A binder for this site on L-asparaginase/GlutRNAGln amidotransferase subunit D, from Campylobacterales, faces a mixed chemical problem. Exposed phenylalanine and leucine side chains lie beside a run of acidic residues, so a partner has to cover nonpolar surface without stranding the neighbouring charges away from water.

The target sequence was: MKILFINTGGTFNKIYNKINGKLVVPKSDEVLKKVLNSTGGNFESEIVGTIYKDSLEMTEEDREKIFDILLDTDTKNVVIIHGTDTIKETAEYLSDKIFGKRIVLVGAMKPILFDSIDGSLNLGVALGFLQSEPFDGIYISMSGLVSPFNKIEKDRKAGIFKSI

The starting design, a 67-residue minibinder, was: GLVSPELREKLVPVAKFLFRRKKRSSSRKERRSIRRRIYRLARFAGAPPEQASEIITQAGEEVAAEN

Structure prediction before any mutation:
């Protein structure tokens, strides 16, 4: 199975910038590569990094970049690393434009480098889900759930995603 | 069969979006690239080759008619 990873930023990727003392989204895919190293190369993978923003800062032009990557790939199984705040907006944007693919959007509530469990669990669930050869569609993998994008939402009070 | 109405209803709007987005910067090479992208999109959605070609033609004509 080949999987295309589109790395857009979000908390999953954040690092501490020691010059300004803030958490920032780096223009780098190294956090994602570190997590994927634990698979030992059992998947054929390709990583495309783009945007590199918190999801609240994303524009329609940014979502078009994701769409263009999807148009230009022959890979059916796709994971999109994405910030949680507008993860559903990106899924909705893609849902009437991309067909015939299995797309799982994955984020994290905490940076991998501070808490490797949260984001790594979400990614692992997405990988296992894709191995089951699910129906084509757009899904979100968060908080131990993997669900069609329109049947899950962030519970901001609880700080997790829940089924709806 | 001929053309699936369900696939046309889903795919023509996206094809038109792609044609509109690239209209101002269209070189011959870029127009060929747009058609290739629409073809891929349609084929992934399950459209047979002739239906994919018809969707490209319809979307291009409809965008041209918009001025």
């Amino acid at each position: 199975m080949k999987i295309l990873f589109i790395n857009t930023g979000g908390t999953f990727n954040k690092i501490y910038n020691k010059i300004n003392g803030k958490l920032v989204v780096p223009k780098s895919d190294e956090v994602l590569k570190k997590v994927l190293n634990s698979t030992g190369g059992n998947f054929e993978s390709e990583i495309v990094g783009t945007i590199y923003k918190d999801s609240l800062e994303m524009t329609e032009e940014d979502r078009e970049k994701i769409f263009d990557i999807l148009l230009d790939t022959d890979t059916k199984n796709v994971v999109i690393i994405h910030g949680t705040d507008t993860i559903k907006e990106t899924a909705e944007y893609l849902s009437d434009k991309i067909f015939g693919k299995r797309i799982v959007l994955v984020g994290a509530m905490k940076p991998i480098l501070f808490d490797s469990i949260d984001g790594s669990l979400n990614l692992g669930v997405a990988l296992g889900f894709l191995q089951s050869e699910p129906f084509d569609g757009i899904y979100i993998s968060m908080s131990g759930l993997v669900s069609p994008f329109n049947k899950i939402e962030k519970d901001r009070k609880a700080g997790i995603f829940k089924s709806i | 069969g001929l053309v699936s109405p369900e696939l046309r209803e889903k795919l023509v709007p996206v094809a038109k979006f792609l044609f509109r987005r690239k209209k101002r910067s269209s070189s011959r090479k870029e127009r060929r690239s747009i058609r290739r992208r629409i073809y891929r999109l349609a084929r992934f959605a399950g459209a047979p080759p002739e239906q994919a070609s018809e969707i490209i033609t319809q979307a291009g004509e409809e965008v041209a008619a918009e001025n």

The binder met the target through its first two helices, and a script chose the mutations. All structures and outcomes described here are computed predictions, and none was tested experimentally.

## Round 1: Lys10Leu and Val14Thr

On a first assessment, Lys10Leu with Val14Thr was predicted to hurt binding severely. In the binder's first helix, Lys10 had rested against the target's Phe99, and Val14 against its Phe67 and Lys97. The variant could not be placed reliably. Threonine may have brought a hydroxyl into a nonpolar contact, but the two mutations could not be judged separately.

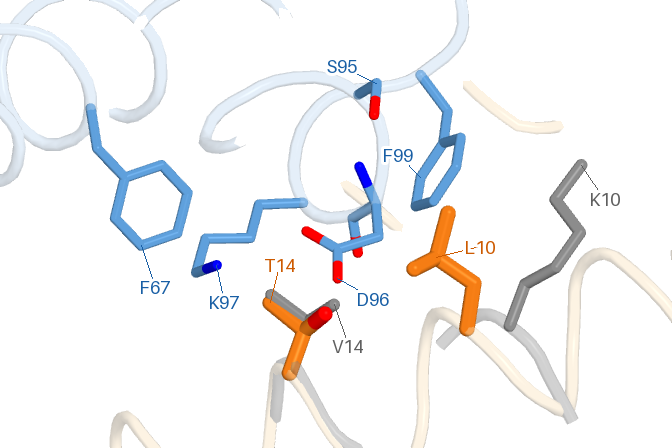
Lys10Leu and Val14Thr are overlaid on the earlier pose near target Phe67, Lys97 and Phe99, with old side chains gray, new ones orange and target residues blue. Here and below, any dashes link polar atoms that lie close in one sampled model; the text goes by what most predictions agree on, which may be fewer bonds.

## Round 2: Leu18Asn and Phe44Leu

Taken as a pair, Leu18Asn and Phe44Leu gave much weaker predicted binding than the starting design. Leu18, in the first helix, had covered the target's Phe67 and Leu71, while Phe44, in the second, lay against its Asp74, Lys76, Gly100 and Lys101. No dependable pose emerged. Either the added polarity or the lost ring could have been responsible.

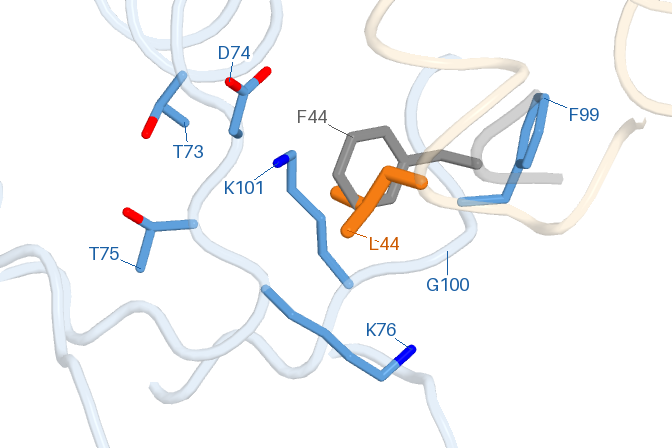
Phe44Leu is shown beside target Asp74, Lys76, Gly100 and Lys101.

## Round 3: Arg28Glu

With Arg28Glu, modelled binding weakened greatly. Neither residue at this position in the second helix touched the target consistently, so contacts did not explain the result. Reversing a charge may have lessened the overall attraction to the acidic site.

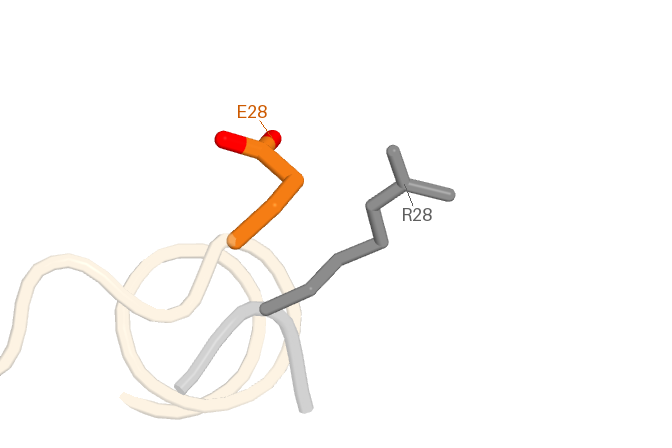
Arg28Glu is shown with no target residue near enough to draw.

## Round 4: Arg40Phe

Assessment of Arg40Phe suggested a large loss of predicted binding. From the second helix, Arg40 had hydrogen-bonded to the backbone of the target's Leu71 and Asp72, leaned on Asp72 and formed a salt bridge with Asp74. A phenyl ring can supply neither the hydrogen bonds nor the charge, which may be why the variant found no reliable placement.

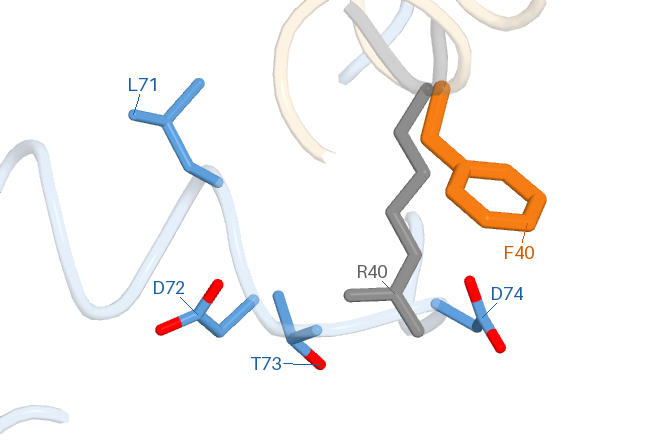
Arg40Phe is overlaid on the earlier pose beside target Leu71, Asp72 and Asp74.

## Round 5: Arg40Gln

Taken alone, the Arg40Gln variant was expected to bind far less tightly than the best design so far. Glutamine can donate hydrogen bonds but cannot replace the salt bridge to the target's Asp74. The pose was uncertain, suggesting that polarity alone was insufficient here.

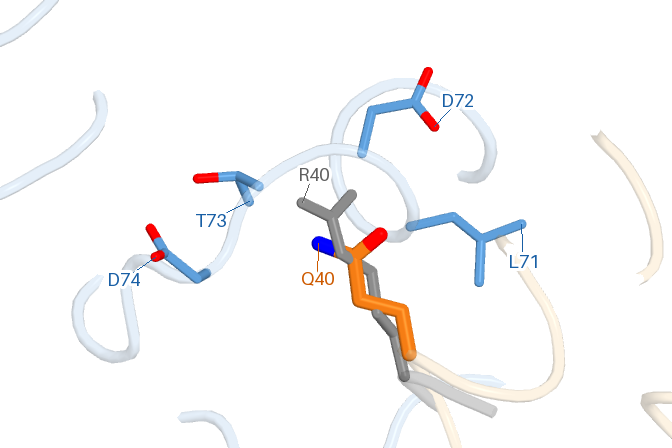
Arg40Gln is shown beside target Leu71, Asp72 and Asp74.

## Round 6: Lys10Glu and Arg40Thr

With Lys10Glu and Arg40Thr, computed binding fell sharply. The pair altered the residue lying on the target's Phe99 and removed the arginine that reached its Asp74, leaving no trustworthy pose. Both mutations made the binder less positive, but their shares of the loss were unknown.

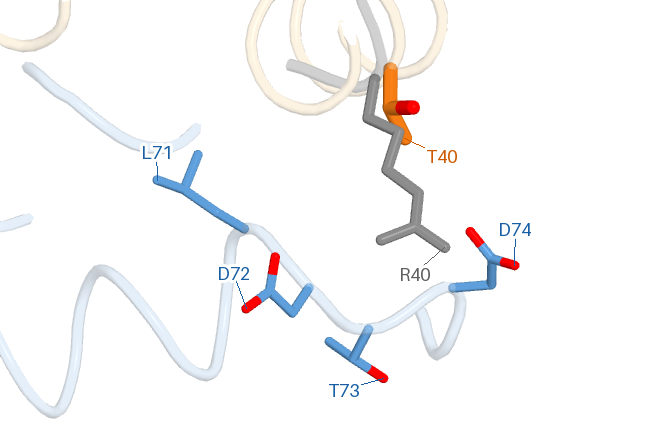
Arg40Thr is overlaid on the earlier pose near target Leu71, Asp72 and Asp74.

## Round 7: Arg40Asn

Assessment of Arg40Asn suggested a clear gain in predicted binding. Asparagine kept the hydrogen bond to the backbone of the target's Leu71 and gave up arginine's other contacts, while binder Phe44 gained a contact with the target's Thr75. The salt bridge was therefore dispensable in the model. A short amide may have met the backbone at a distance and angle that glutamine and threonine could not match. Arg40Asn was carried forward in the new best design.

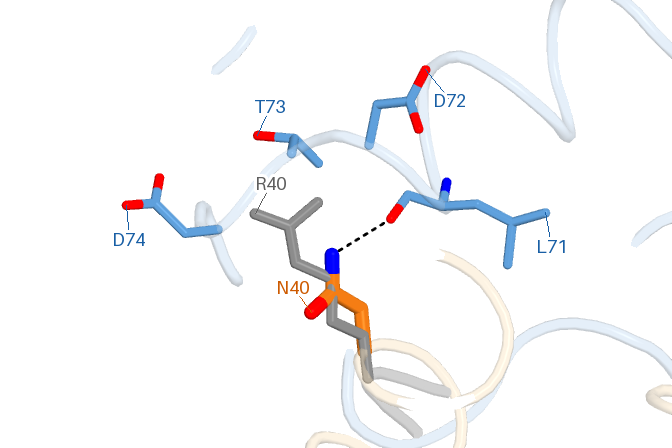
Arg40Asn is shown beside target Leu71, Asp72 and Asp74.

## Round 8: Phe44Gln and Glu61Ala

Taken together, Phe44Gln and Glu61Ala gave weaker predicted binding than the best design so far. Phe44 had spread across the target's Asp74, Thr75, Lys76, Gly100 and Lys101. Glutamine instead hydrogen-bonded to the target's Thr73 backbone and Lys101, and binder Asn40 lost its backbone bond. Position 61, in the third helix, made no lasting contact with either side chain, although this round could not exclude an effect there.

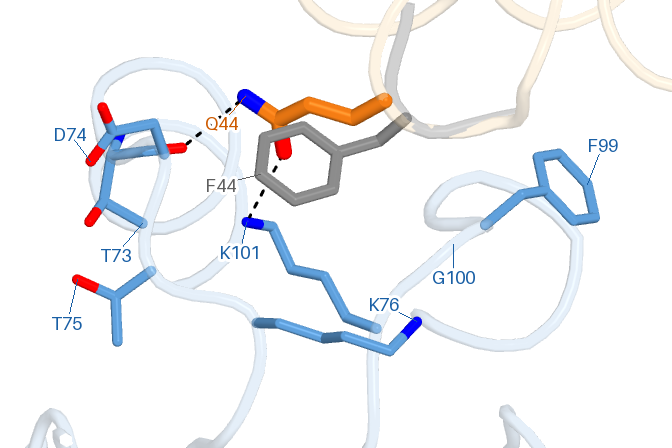
Phe44Gln is shown among target Thr73, Asp74, Thr75, Lys76, Gly100 and Lys101.

## Round 9: Val14Ile and Ala45Thr

With Val14Ile and Ala45Thr, modelled binding weakened greatly. Isoleucine kept valine's contact with the target's Lys97 and added its Phe99, while threonine, in the second helix, pressed on Phe99 where alanine had only grazed it. Meanwhile, binder Leu11 lost the target's Phe99 and binder Leu41 lost its Ile98. The extra bulk, from either mutation or both, may have displaced existing packing.

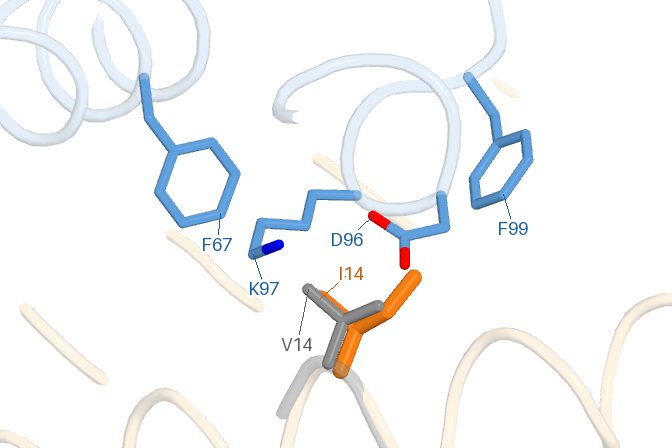
Val14Ile is shown near target Phe67, Lys97 and Phe99.

## Round 10: Arg37Asn

Assessment of Arg37Asn pointed to severe harm to predicted binding. Arg37, in the second helix, had lain against the target's Asp68 and Leu71 and formed salt bridges with Asp68 and Asp72. The variant had no reliable pose, probably because a short, neutral amide could not bridge these carboxylates.

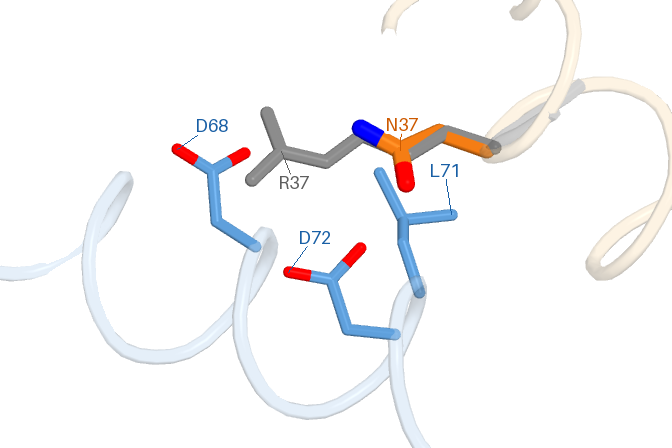
Arg37Asn is overlaid on the earlier pose beside target Asp68, Leu71 and Asp72.

## Round 11: Phe44Gln

Taken alone, the Phe44Gln variant was expected to bind less tightly than the best design so far. Glutamine again exchanged broad packing for hydrogen bonds to the target's Thr73 backbone and Lys101. Binder Asn40 lost its backbone bond, and Arg37 stopped packing against the target's Asp68. This mutation was thus enough to account for the setback in round 8, and the ring seemed to help seat the second helix.

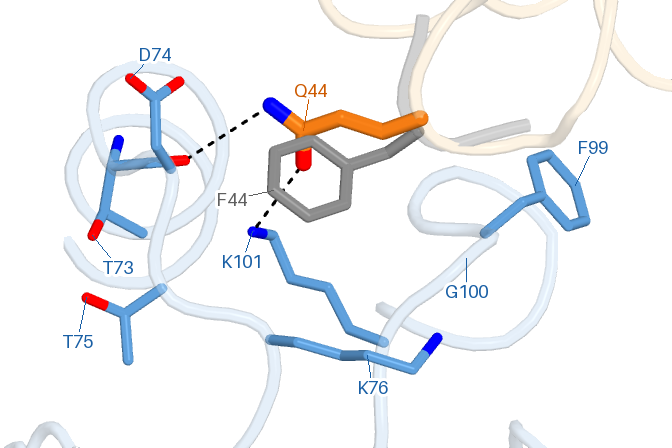
Phe44Gln is shown near target Thr73, Asp74, Lys76 and Lys101.

## Round 12: Arg36Pro

With Arg36Pro, computed binding weakened. In the best design so far, Arg36 formed a salt bridge with the target's Asp72, whereas proline made no persistent contact. Proline also lacks a backbone amide hydrogen and may have disturbed the second helix.

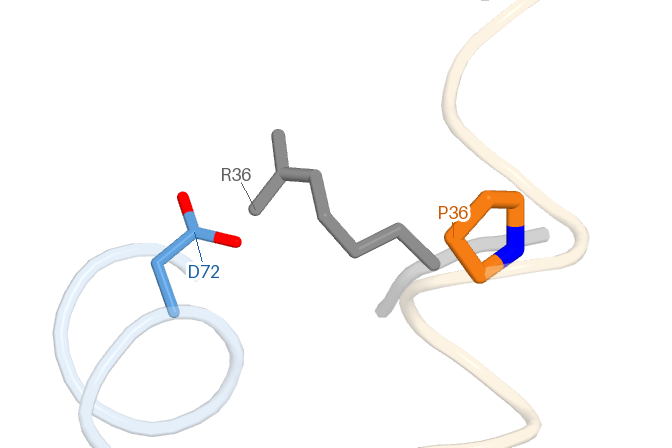
Arg36Pro is shown beside target Asp72.

## Round 13: Arg21Lys

Assessment of Arg21Lys indicated a large drop in predicted binding. Arg21, in the first helix, had formed a salt bridge with the target's Asp68, and the lysine variant could not be placed with confidence. Since the charge was preserved, arginine's longer reach or its flat, multiply hydrogen-bonding guanidinium group probably mattered.

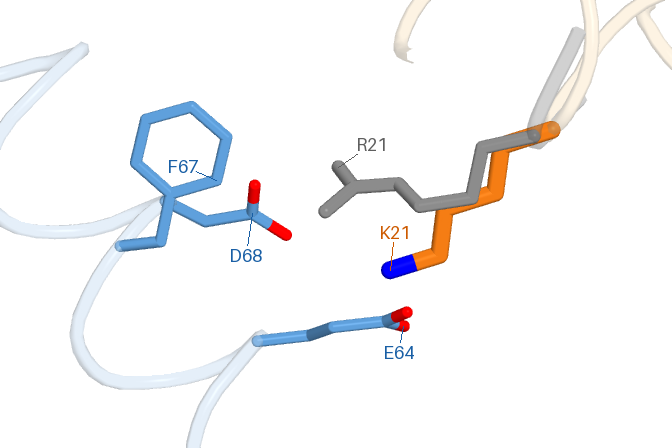
Arg21Lys is overlaid on the earlier pose near target Glu64, Phe67 and Asp68.

## Round 14: Leu18Gly

Taken alone, the Leu18Gly variant was expected to bind far less tightly than the best design so far. Glycine removed the side chain covering the target's Phe67 and Leu71, and no dependable pose remained. Lost nonpolar burial would fit both this result and round 2, though glycine may also have loosened the helix.

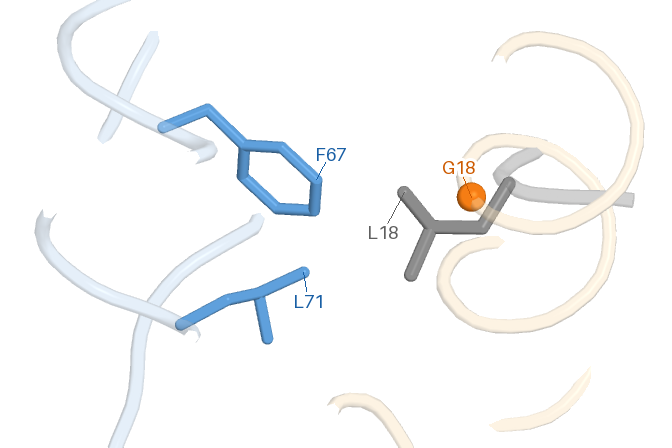
Leu18Gly is shown beside target Phe67 and Leu71.

## Round 15: Pro13Glu and Ala15Asn

With Pro13Glu and Ala15Asn, modelled binding improved greatly. Neither position in the first helix touched the target consistently, before or after, but contacts shifted elsewhere. Binder Leu7 gained the target's Phe99, Phe17 gained its Glu64, and Arg43 formed a salt bridge with its Asp74. Conversely, binder Phe17, Leu18 and Leu41 lost the target's Lys97, Leu71 and Ile98, respectively.

Replacing a proline may have let the helix settle differently, but neither mutation was tried alone. Both were carried forward, joining Arg40Asn in the new best design.

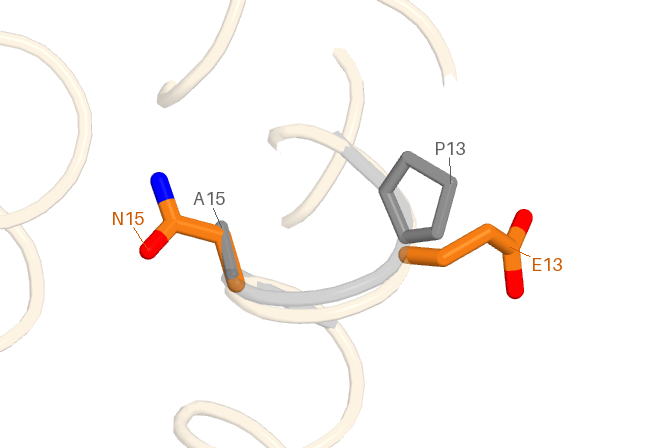
Pro13Glu and Ala15Asn are shown with no target residue near enough to draw.

## Round 16: Arg37Asn

Assessed on this new background, Arg37Asn was predicted to hurt binding severely. Arg37 now lay against the target's Asp68, Leu71 and Asp72 and still formed salt bridges with both aspartates. As in round 10, the pose became unreliable without it.

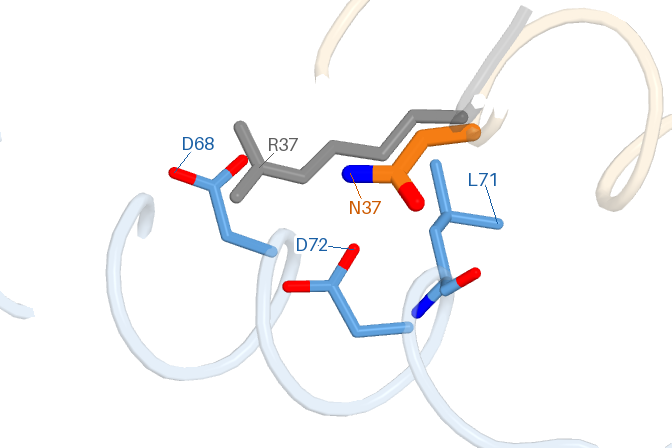
Arg37Asn is overlaid on the earlier pose near target Asp68, Leu71 and Asp72.

## Round 17: Arg37His

Taken alone, the Arg37His variant was expected to bind far less tightly than the best design so far. It yielded no credible placement. Histidine is shorter than arginine and mostly uncharged at neutral pH, so, like asparagine, it probably could not engage the target's Asp68 and Asp72 together.

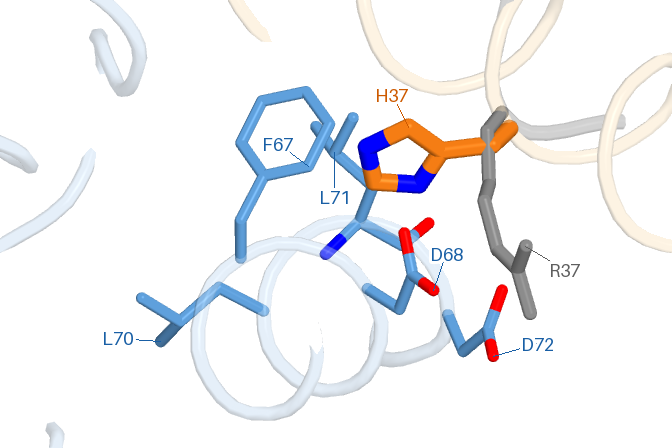
Arg37His is overlaid on the earlier pose near target Phe67, Asp68, Leu71 and Asp72.

## Round 18: Lys29Glu and Phe44Gln

With Lys29Glu and Phe44Gln, computed binding fell sharply. Lys29, in the second helix, had made no lasting target contact, while Phe44 now rested on the target's Leu71, Thr73, Asp74 and Lys101. The variant's pose was uncertain. Charge reversal may have compounded the loss of the ring, but the background had also changed since round 11.

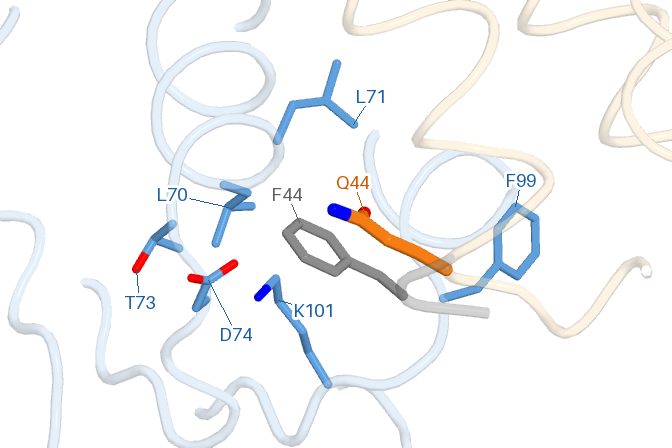
Phe44Gln is shown near target Leu71, Thr73, Asp74 and Lys101.

## What the target asks of a binder

The best design overall came from round 15 and carried Pro13Glu, Ala15Asn and Arg40Asn. It had a confidently modelled interface and was predicted to bind far better than the starting design.

Its sequence was: GLVSPELREKLVEVNKFLFRRKKRSSSRKERRSIRRRIYNLARFAGAPPEQASEIITQAGEEVAAEN

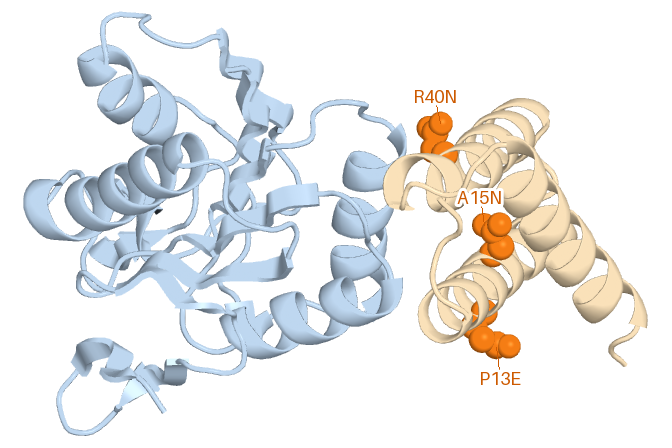
The final complex is shown with the target pale blue, the binder pale orange and the side chains that differ from the start as orange spheres.

The predictions favored nonpolar cover for the target's exposed hydrophobic residues. Binder Val14, Phe17 and Leu18 covered Phe67, Leu41 and Phe44 covered Leu71, and Leu7, Lys10 and Leu11 met Phe99. Of these, leucine at 18 and the aromatic ring at 44 had the most direct support.

For the acidic residues, the predictions favored arginine at binder position 21, facing the target's Asp68, and at 37, spanning its Asp68 and Asp72, with Arg43 also reaching its Asp74. At position 40 they preferred asparagine, bonded to the target's Leu71 backbone, and away from the interface they preferred Glu13 and Asn15 as a pair.

They argued against shortening either Arg21 or Arg37, placing phenylalanine or glutamine at 40, trading the ring at 44 for hydrogen bonds, and enlarging positions 14 and 45 together. Glycine at 18, proline at 36 and charge reversal at 28 were also disfavored.